How can a protein grip a surface where small, nonpolar side chains lie among charged ones? The target here is the quinol monooxygenase YgiN from Eubacteriales. Its site is mostly helical, mixing alanines and a leucine with glutamate, lysine, arginine and aspartate, alongside loop residues and a phenylalanine on a strand.

The target sequence is: MIIDLIKFTAKTDCIDSAIRAMKTQTAQNRRDEGCLMSHVFQSGRNPAELYMLLGWENREALEKHLAAPHDAEFRADMDDKIAGPPEFFDWTQLV

The binder, a nanobody, starts as: EVQLVESGGGLVQAGGSLRLSCVASGIEQISEVMAWYRQPPGNERDWVATIAGSVTKYADSVKGRFTVSRDNAKNTLYLQMNSLEPEDTATYYCWDLIRFIWGQGTLVTVSS

Residues are numbered sequentially along each chain, not by an antibody scheme. However plausible they look, all structures and binding effects here are computed, not measured. Each mutant carries one change in the binder and is compared with the parent sequence, meaning the best design so far.

## Mutant 1

With Thr50Asp in the binder, is the complex predicted to be more or less stable? Much less stable. In CDR2, Thr50 rests against the target's Ala67, whereas the mutant has no reliable placement on the target. A carboxylate probably pays heavily for shedding water beside a methyl group that cannot compensate it.

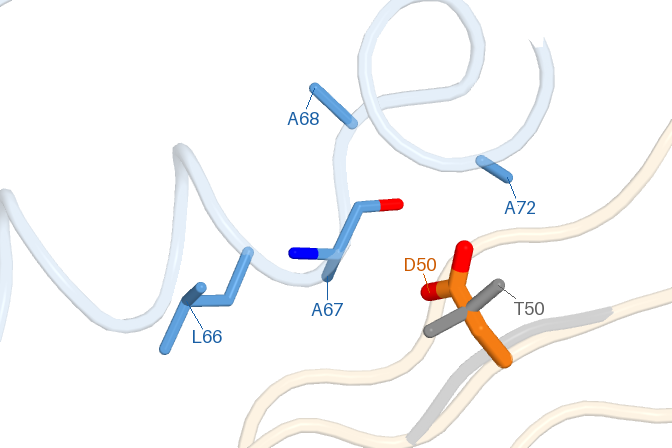
Thr50Asp, overlaid on the parent's pose near the target's Leu66, Ala67, Ala68 and Ala72, with the old side chain gray, the new one orange and target residues blue. Dashes in these pictures mark polar contacts in a single prediction; a bond that most other predictions lack is treated as absent in the text.

## Mutant 2

Does Phe100Trp compromise predicted recognition of the target? No, recognition improves. Phe100 in CDR3 lies against the target's Arg75, Asp79, Ile82 and Pro86. Tryptophan keeps these contacts, reaches Pro85 and hydrogen-bonds to Asp79, so its larger ring and NH donor both plausibly help. The binder's Glu32 also moves away from the like-charged target Glu63. Trp100 joins the parent sequence.

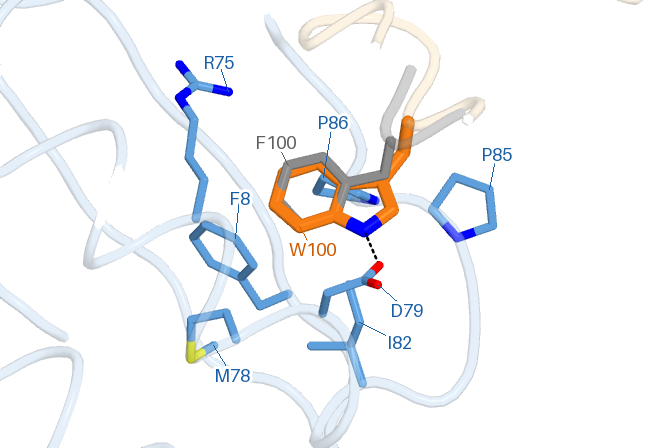
Phe100Trp with the target's Phe8, Arg75, Met78, Asp79, Ile82, Pro85 and Pro86.

## Mutant 3

Suppose Thr50Ile is introduced: is binding predicted to drop? Yes, it drops. Isoleucine keeps the target's Ala67 and adds Ala72, but the binder's Ala52 loses target Glu63, and its Trp95 loses target Asp79. The extra bulk may shift how the binder sits.

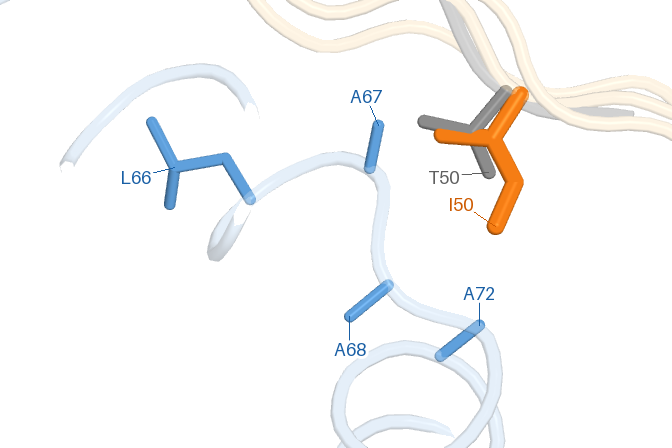
Thr50Ile with the target's Leu66, Ala67, Ala68 and Ala72.

## Mutant 4

Is it true that Trp95Pro and the parent sequence are predicted to bind about equally? No, the mutant binds far worse. Trp95 in CDR3 covers the target's Arg75, Ala76 and Asp79; with proline, no dependable complex emerges. Proline removes a broad ring and a backbone NH, which may disturb both packing and the base of the loop.

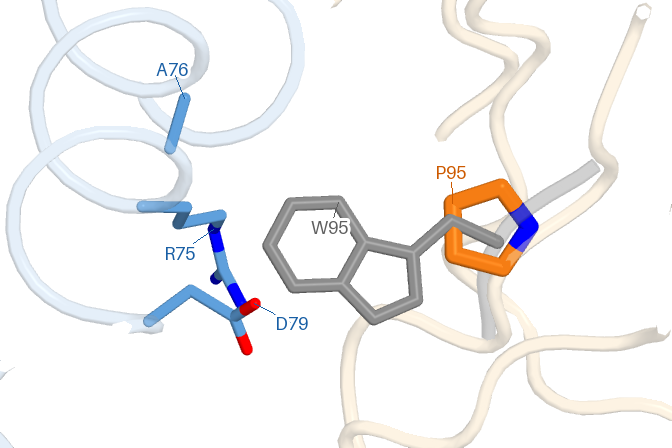
Trp95Pro with the target's Arg75, Ala76 and Asp79.

## Mutant 5

What binding outcome is expected for Ser54Trp? Likely impaired relative to the parent sequence. Serine at this CDR2 position only grazes the target's Glu63, and tryptophan does no more. The large ring gains nothing, but the contacts do not explain the loss.

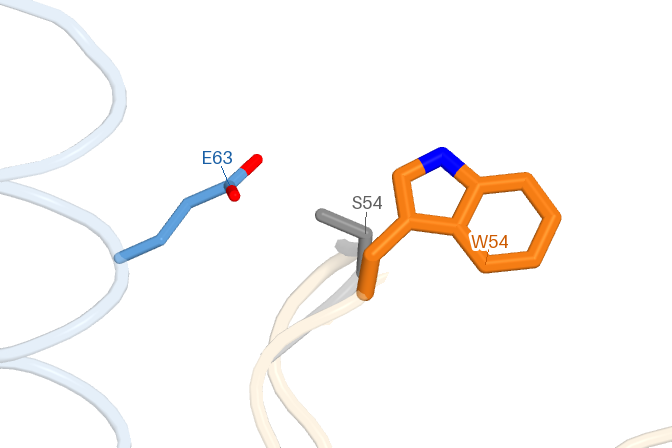
Ser54Trp with the target's Glu63.

## Mutant 6

What is the predicted consequence of Thr50Val for binding? Decline. Valine touches the target's Ala67 as threonine does, while the binder's Trp95 loses target Asp79. The two side chains are nearly the same shape, which suggests that the hydroxyl matters, although no hydrogen bond from it to the target appears.

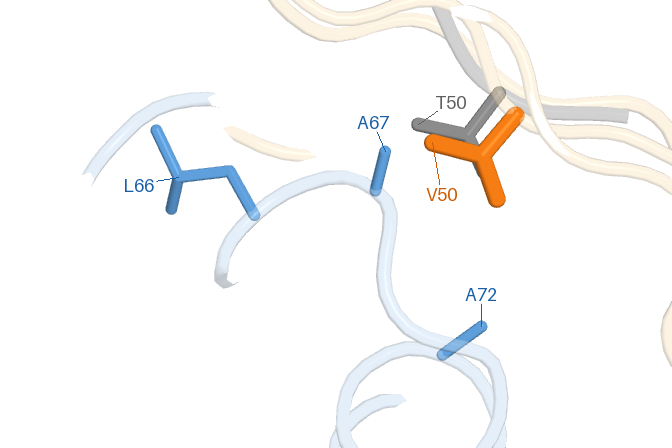
Thr50Val with the target's Leu66, Ala67 and Ala72.

## Mutant 7

Would Ala52Leu make the modelled complex more or less stable? Far less stable. Ala52 in CDR2 sits against the target's Glu63 and Leu66, and the leucine mutant finds no convincing binding position. There is probably room for little more than a methyl group against this helix.

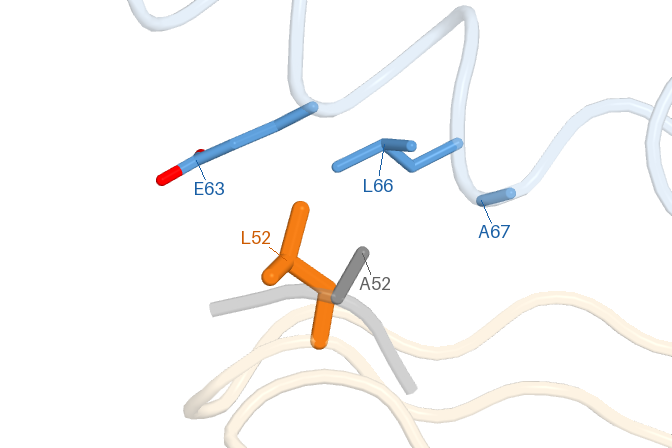
Ala52Leu with the target's Glu63, Leu66 and Ala67.

## Mutant 8

Does Leu97Gln weaken computed recognition of the target? Yes, it does. Leu97 in CDR3 contacts the target's Arg75 and hydrogen-bonds to it through its own backbone. Glutamine keeps the contact but trades that bond for bonds to target Asp71 and the Leu66 backbone. The binder's Trp95 loses its packing, and its Glu32 again approaches target Glu63. The new bonds may not repay the cost of taking an amide out of water.

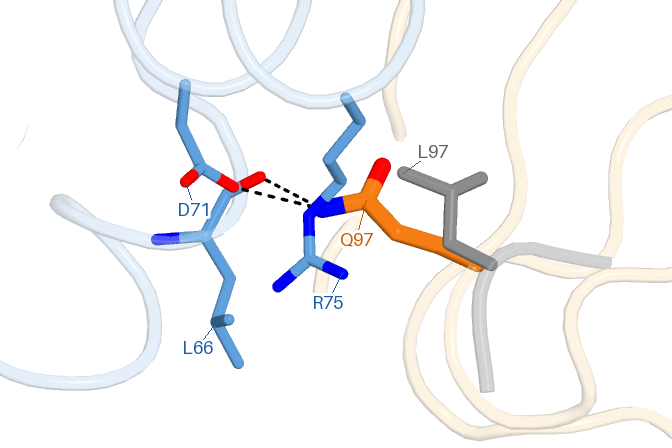
Leu97Gln with the target's Leu66, Asp71 and Arg75.

## Mutant 9

If Ile98Phe is introduced, is binding predicted to fall? No, it rises. Ile98 in CDR3 only brushes the target's Phe88, but phenylalanine packs against it, and the binder's Leu97 and Trp100 now reach it too. This nonpolar cluster seems to outweigh two costs: the binder's Trp95 loses its packing, and its Glu32 nears target Glu63. Phe98 is carried forward.

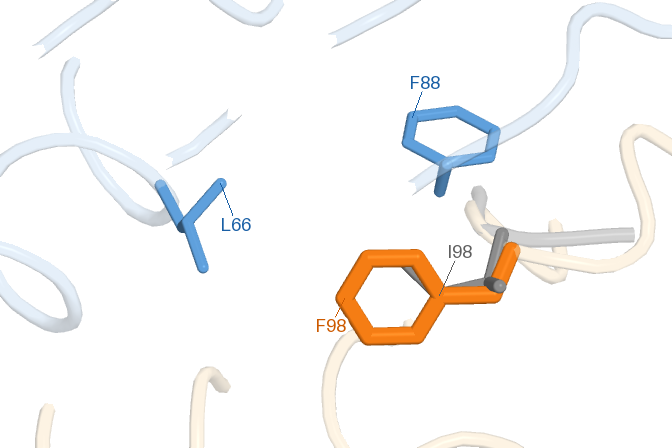
Ile98Phe with the target's Leu66 and Phe88.

## Mutant 10

True or false: Val55Glu is predicted to bind about as well as the parent sequence? True. Val55 in CDR2 touches the target's Glu63, Lys64 and Ala67. Glutamate keeps the first two, loses Ala67 and comes near the like-charged target Glu60. Exposure to water may soften that repulsion. Valine stays.

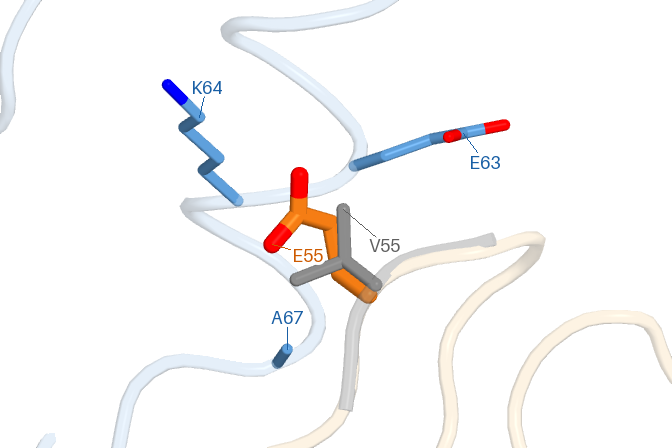
Val55Glu with the target's Glu63, Lys64 and Ala67.

## Mutant 11

How is Phe98Leu expected to affect binding? It is likely impaired. Leucine still meets the target's Phe88, and the binder's Trp100 even gains target Phe8. Since isoleucine also fares worse here than phenylalanine, a flat aromatic ring appears to suit Phe88 better than a branched chain.

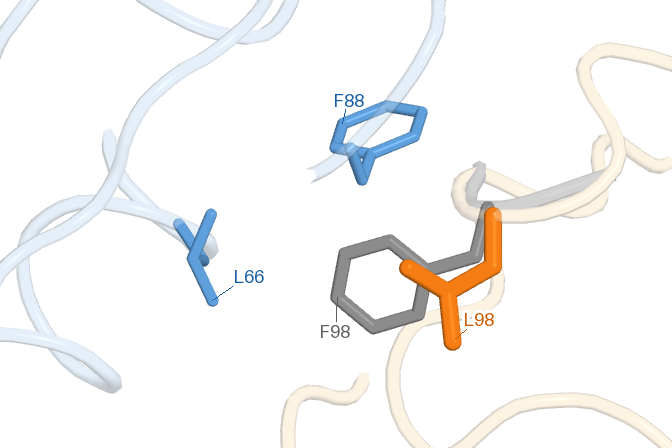
Phe98Leu with the target's Leu66 and Phe88.

## Mutant 12

What, briefly, does Trp100Val do to predicted binding? A steep decline. Trp100 spans the target's Arg75, Asp79, Ile82, Pro85, Pro86 and Phe88, with a hydrogen bond to Asp79. The valine mutant cannot be placed with confidence, presumably because so short a side chain neither fills the space nor donates the bond.

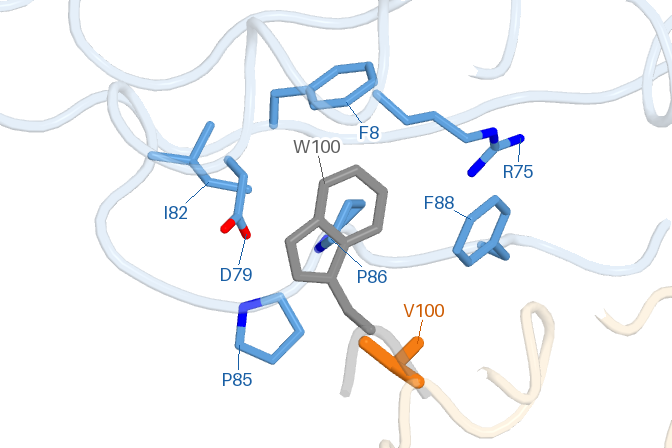
Trp100Val with the target's Phe8, Arg75, Asp79, Ile82, Pro85, Pro86 and Phe88.

## Mutant 13

With Trp95Asp, is the complex predicted to gain or lose stability? It loses a great deal. Trp95 now only skims the target's Arg75 and Asp79, and aspartate forms a salt bridge with Arg75. The binder's Phe98 and Trp102 gain target Leu66 and Arg75, respectively. However, target Asp79 loses its packing with Trp100 and its hydrogen bond with Trp102. Removing the ring and adding negative charge near Asp79 probably costs more than the salt bridge returns.

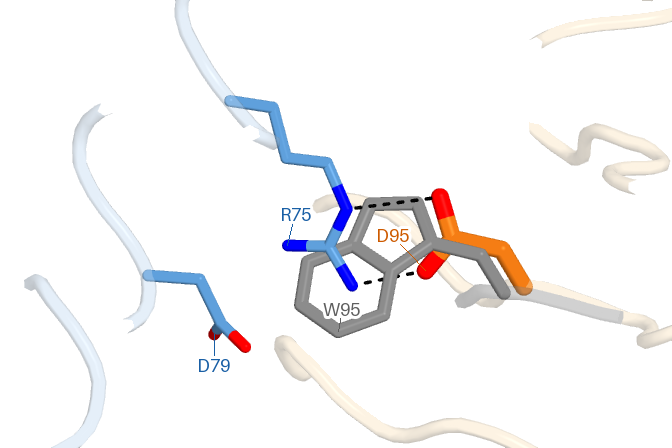
Trp95Asp with the target's Arg75 and Asp79.

## Mutant 14

Does Thr50Leu compromise modelled recognition? Yes, severely. Threonine's contact with the target's Ala67 gives way to a model with no trustworthy binding arrangement. Leucine both adds bulk and removes the hydroxyl, and either may be to blame.

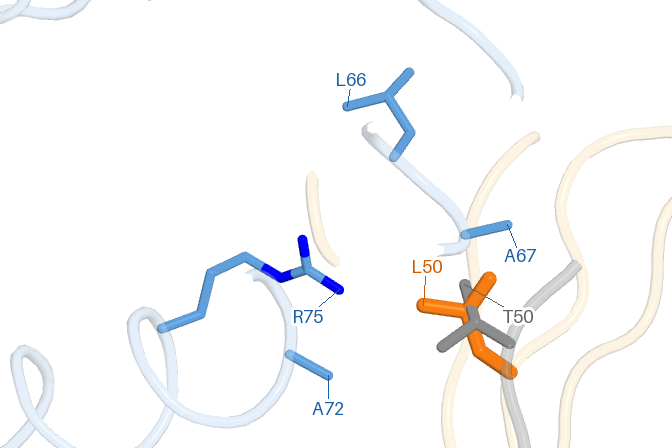
Thr50Leu with the target's Leu66, Ala67, Ala72 and Arg75.

## Mutant 15

Suppose Trp100Phe is introduced: is binding predicted to drop? Yes, sharply. Tryptophan's broad contact from target Arg75 to Phe88 and its bond to Asp79 give way to an uncertain pose. Aromatic character alone seems insufficient. The starting design does dock with Phe100, so the effect may also depend on the neighboring Phe98.

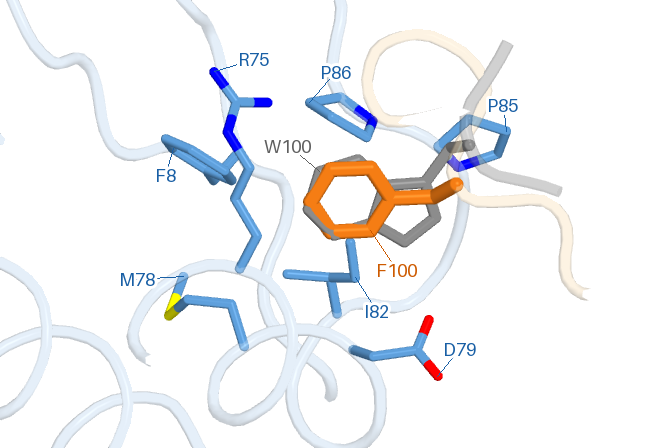
Trp100Phe with the target's Phe8, Arg75, Met78, Asp79, Ile82, Pro85 and Pro86.

## Mutant 16

Is it true that Leu97Phe and the parent sequence are predicted to bind about equally? Yes, about equally. Leucine touches the target's Arg75 and Phe88, while phenylalanine keeps only Arg75. The ring seems to be an adequate nonpolar partner for the arginine's carbon chain, without offering an advantage. Leucine stays.

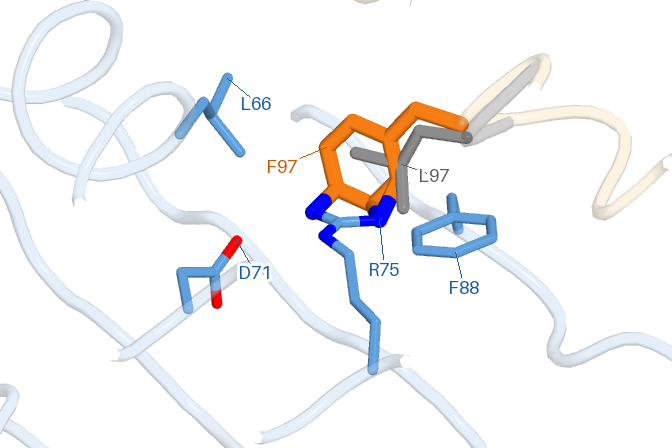
Leu97Phe with the target's Leu66, Asp71, Arg75 and Phe88.

## Mutant 17

What binding outcome is expected for Leu97Ile? Likely improved. Isoleucine also keeps target Arg75 and gives up Phe88, but the binder's Trp95 regains target Arg75 and Ala76, and its framework Tyr37 packs against Ala76. Branching nearer the backbone may let these neighbors settle onto the helix. Ile97 enters the parent sequence.

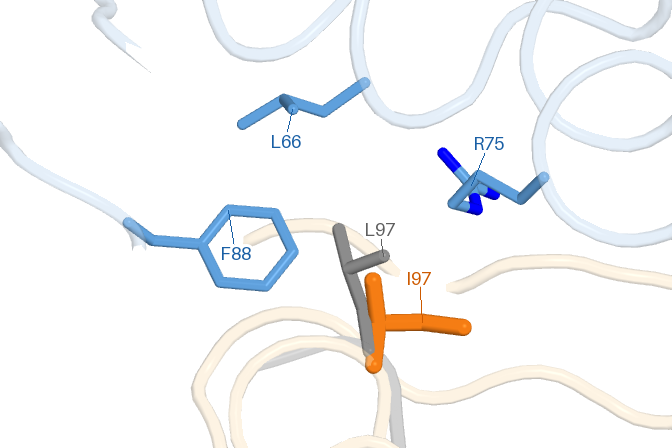
Leu97Ile with the target's Leu66, Arg75 and Phe88.

## Mutant 18

What, briefly, is the predicted effect of Thr50Ile in this updated parent sequence? A large decline. Isoleucine again adds target Ala72 to Ala67, while the binder's Ala52 loses target Glu63 and its Trp95 loses target Asp79. The same contacts shift as before, so they do not explain why the penalty is now greater.

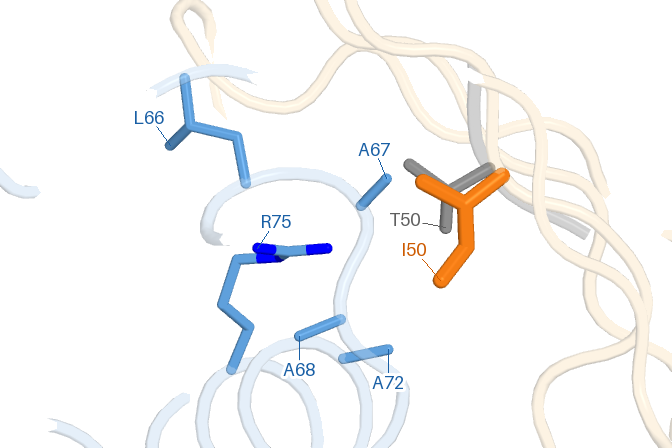
Thr50Ile with the target's Leu66, Ala67, Ala68, Ala72 and Arg75.

## Mutant 19

Would Val33Ile leave the modelled complex more or less stable? Less stable. Both side chains at this CDR1 position touch the target's Leu66. The added carbon may crowd an already snug fit, though the contacts show no cause.

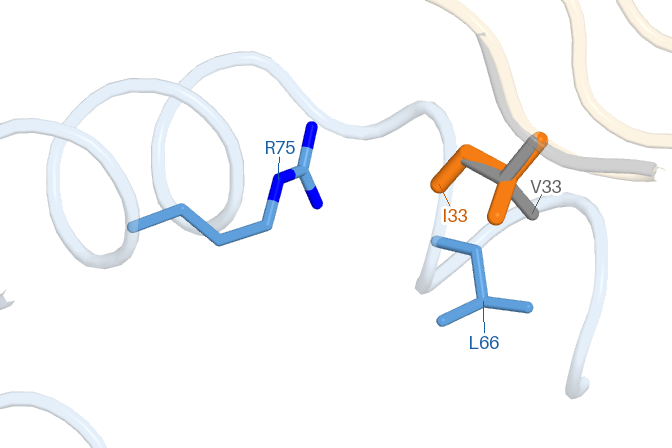
Val33Ile with the target's Leu66 and Arg75.

## What this target wants

The best design carries Leu97Ile/Ile98Phe/Phe100Trp. It is predicted to bind far better than the starting design, with a confidently modelled interface.

Its sequence is: EVQLVESGGGLVQAGGSLRLSCVASGIEQISEVMAWYRQPPGNERDWVATIAGSVTKYADSVKGRFTVSRDNAKNTLYLQMNSLEPEDTATYYCWDIFRWIWGQGTLVTVSS

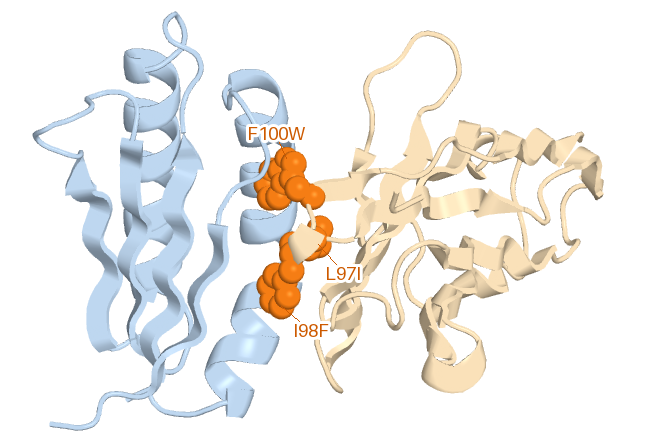
The final complex, with the target pale blue, the binder pale orange and side chains that differ from the start as orange spheres.

The predictions favor large rings in CDR3. Trp100 reaches from the target's helix to its loop and strand while hydrogen-bonding to Asp79, Phe98 meets target Phe88, and Trp95 covers target Arg75, Ala76 and Asp79. Position 97 prefers a nonpolar side chain against target Arg75, with isoleucine the best of those tried. The framework residues Tyr37, Trp47 and Trp102 also contact the target, but their importance is untested.

Against the target's Glu63, Leu66 and Ala67, the predictions favor keeping the binder's side chains small: Val33, the neutral, polar Thr50, Ala52 and Ser54, which hydrogen-bonds to Glu63 in the final model. Position 55 tolerates valine or glutamate.

The predictions argue against added bulk at binder positions 33, 50, 52 and 54, aspartate at 50 or 95, proline at 95, glutamine at 97 and smaller side chains at 98 or 100. Even a threonine-to-valine swap at 50 is costly, and a new hydrogen bond or salt bridge is no guarantee of a gain when neighboring contacts are lost.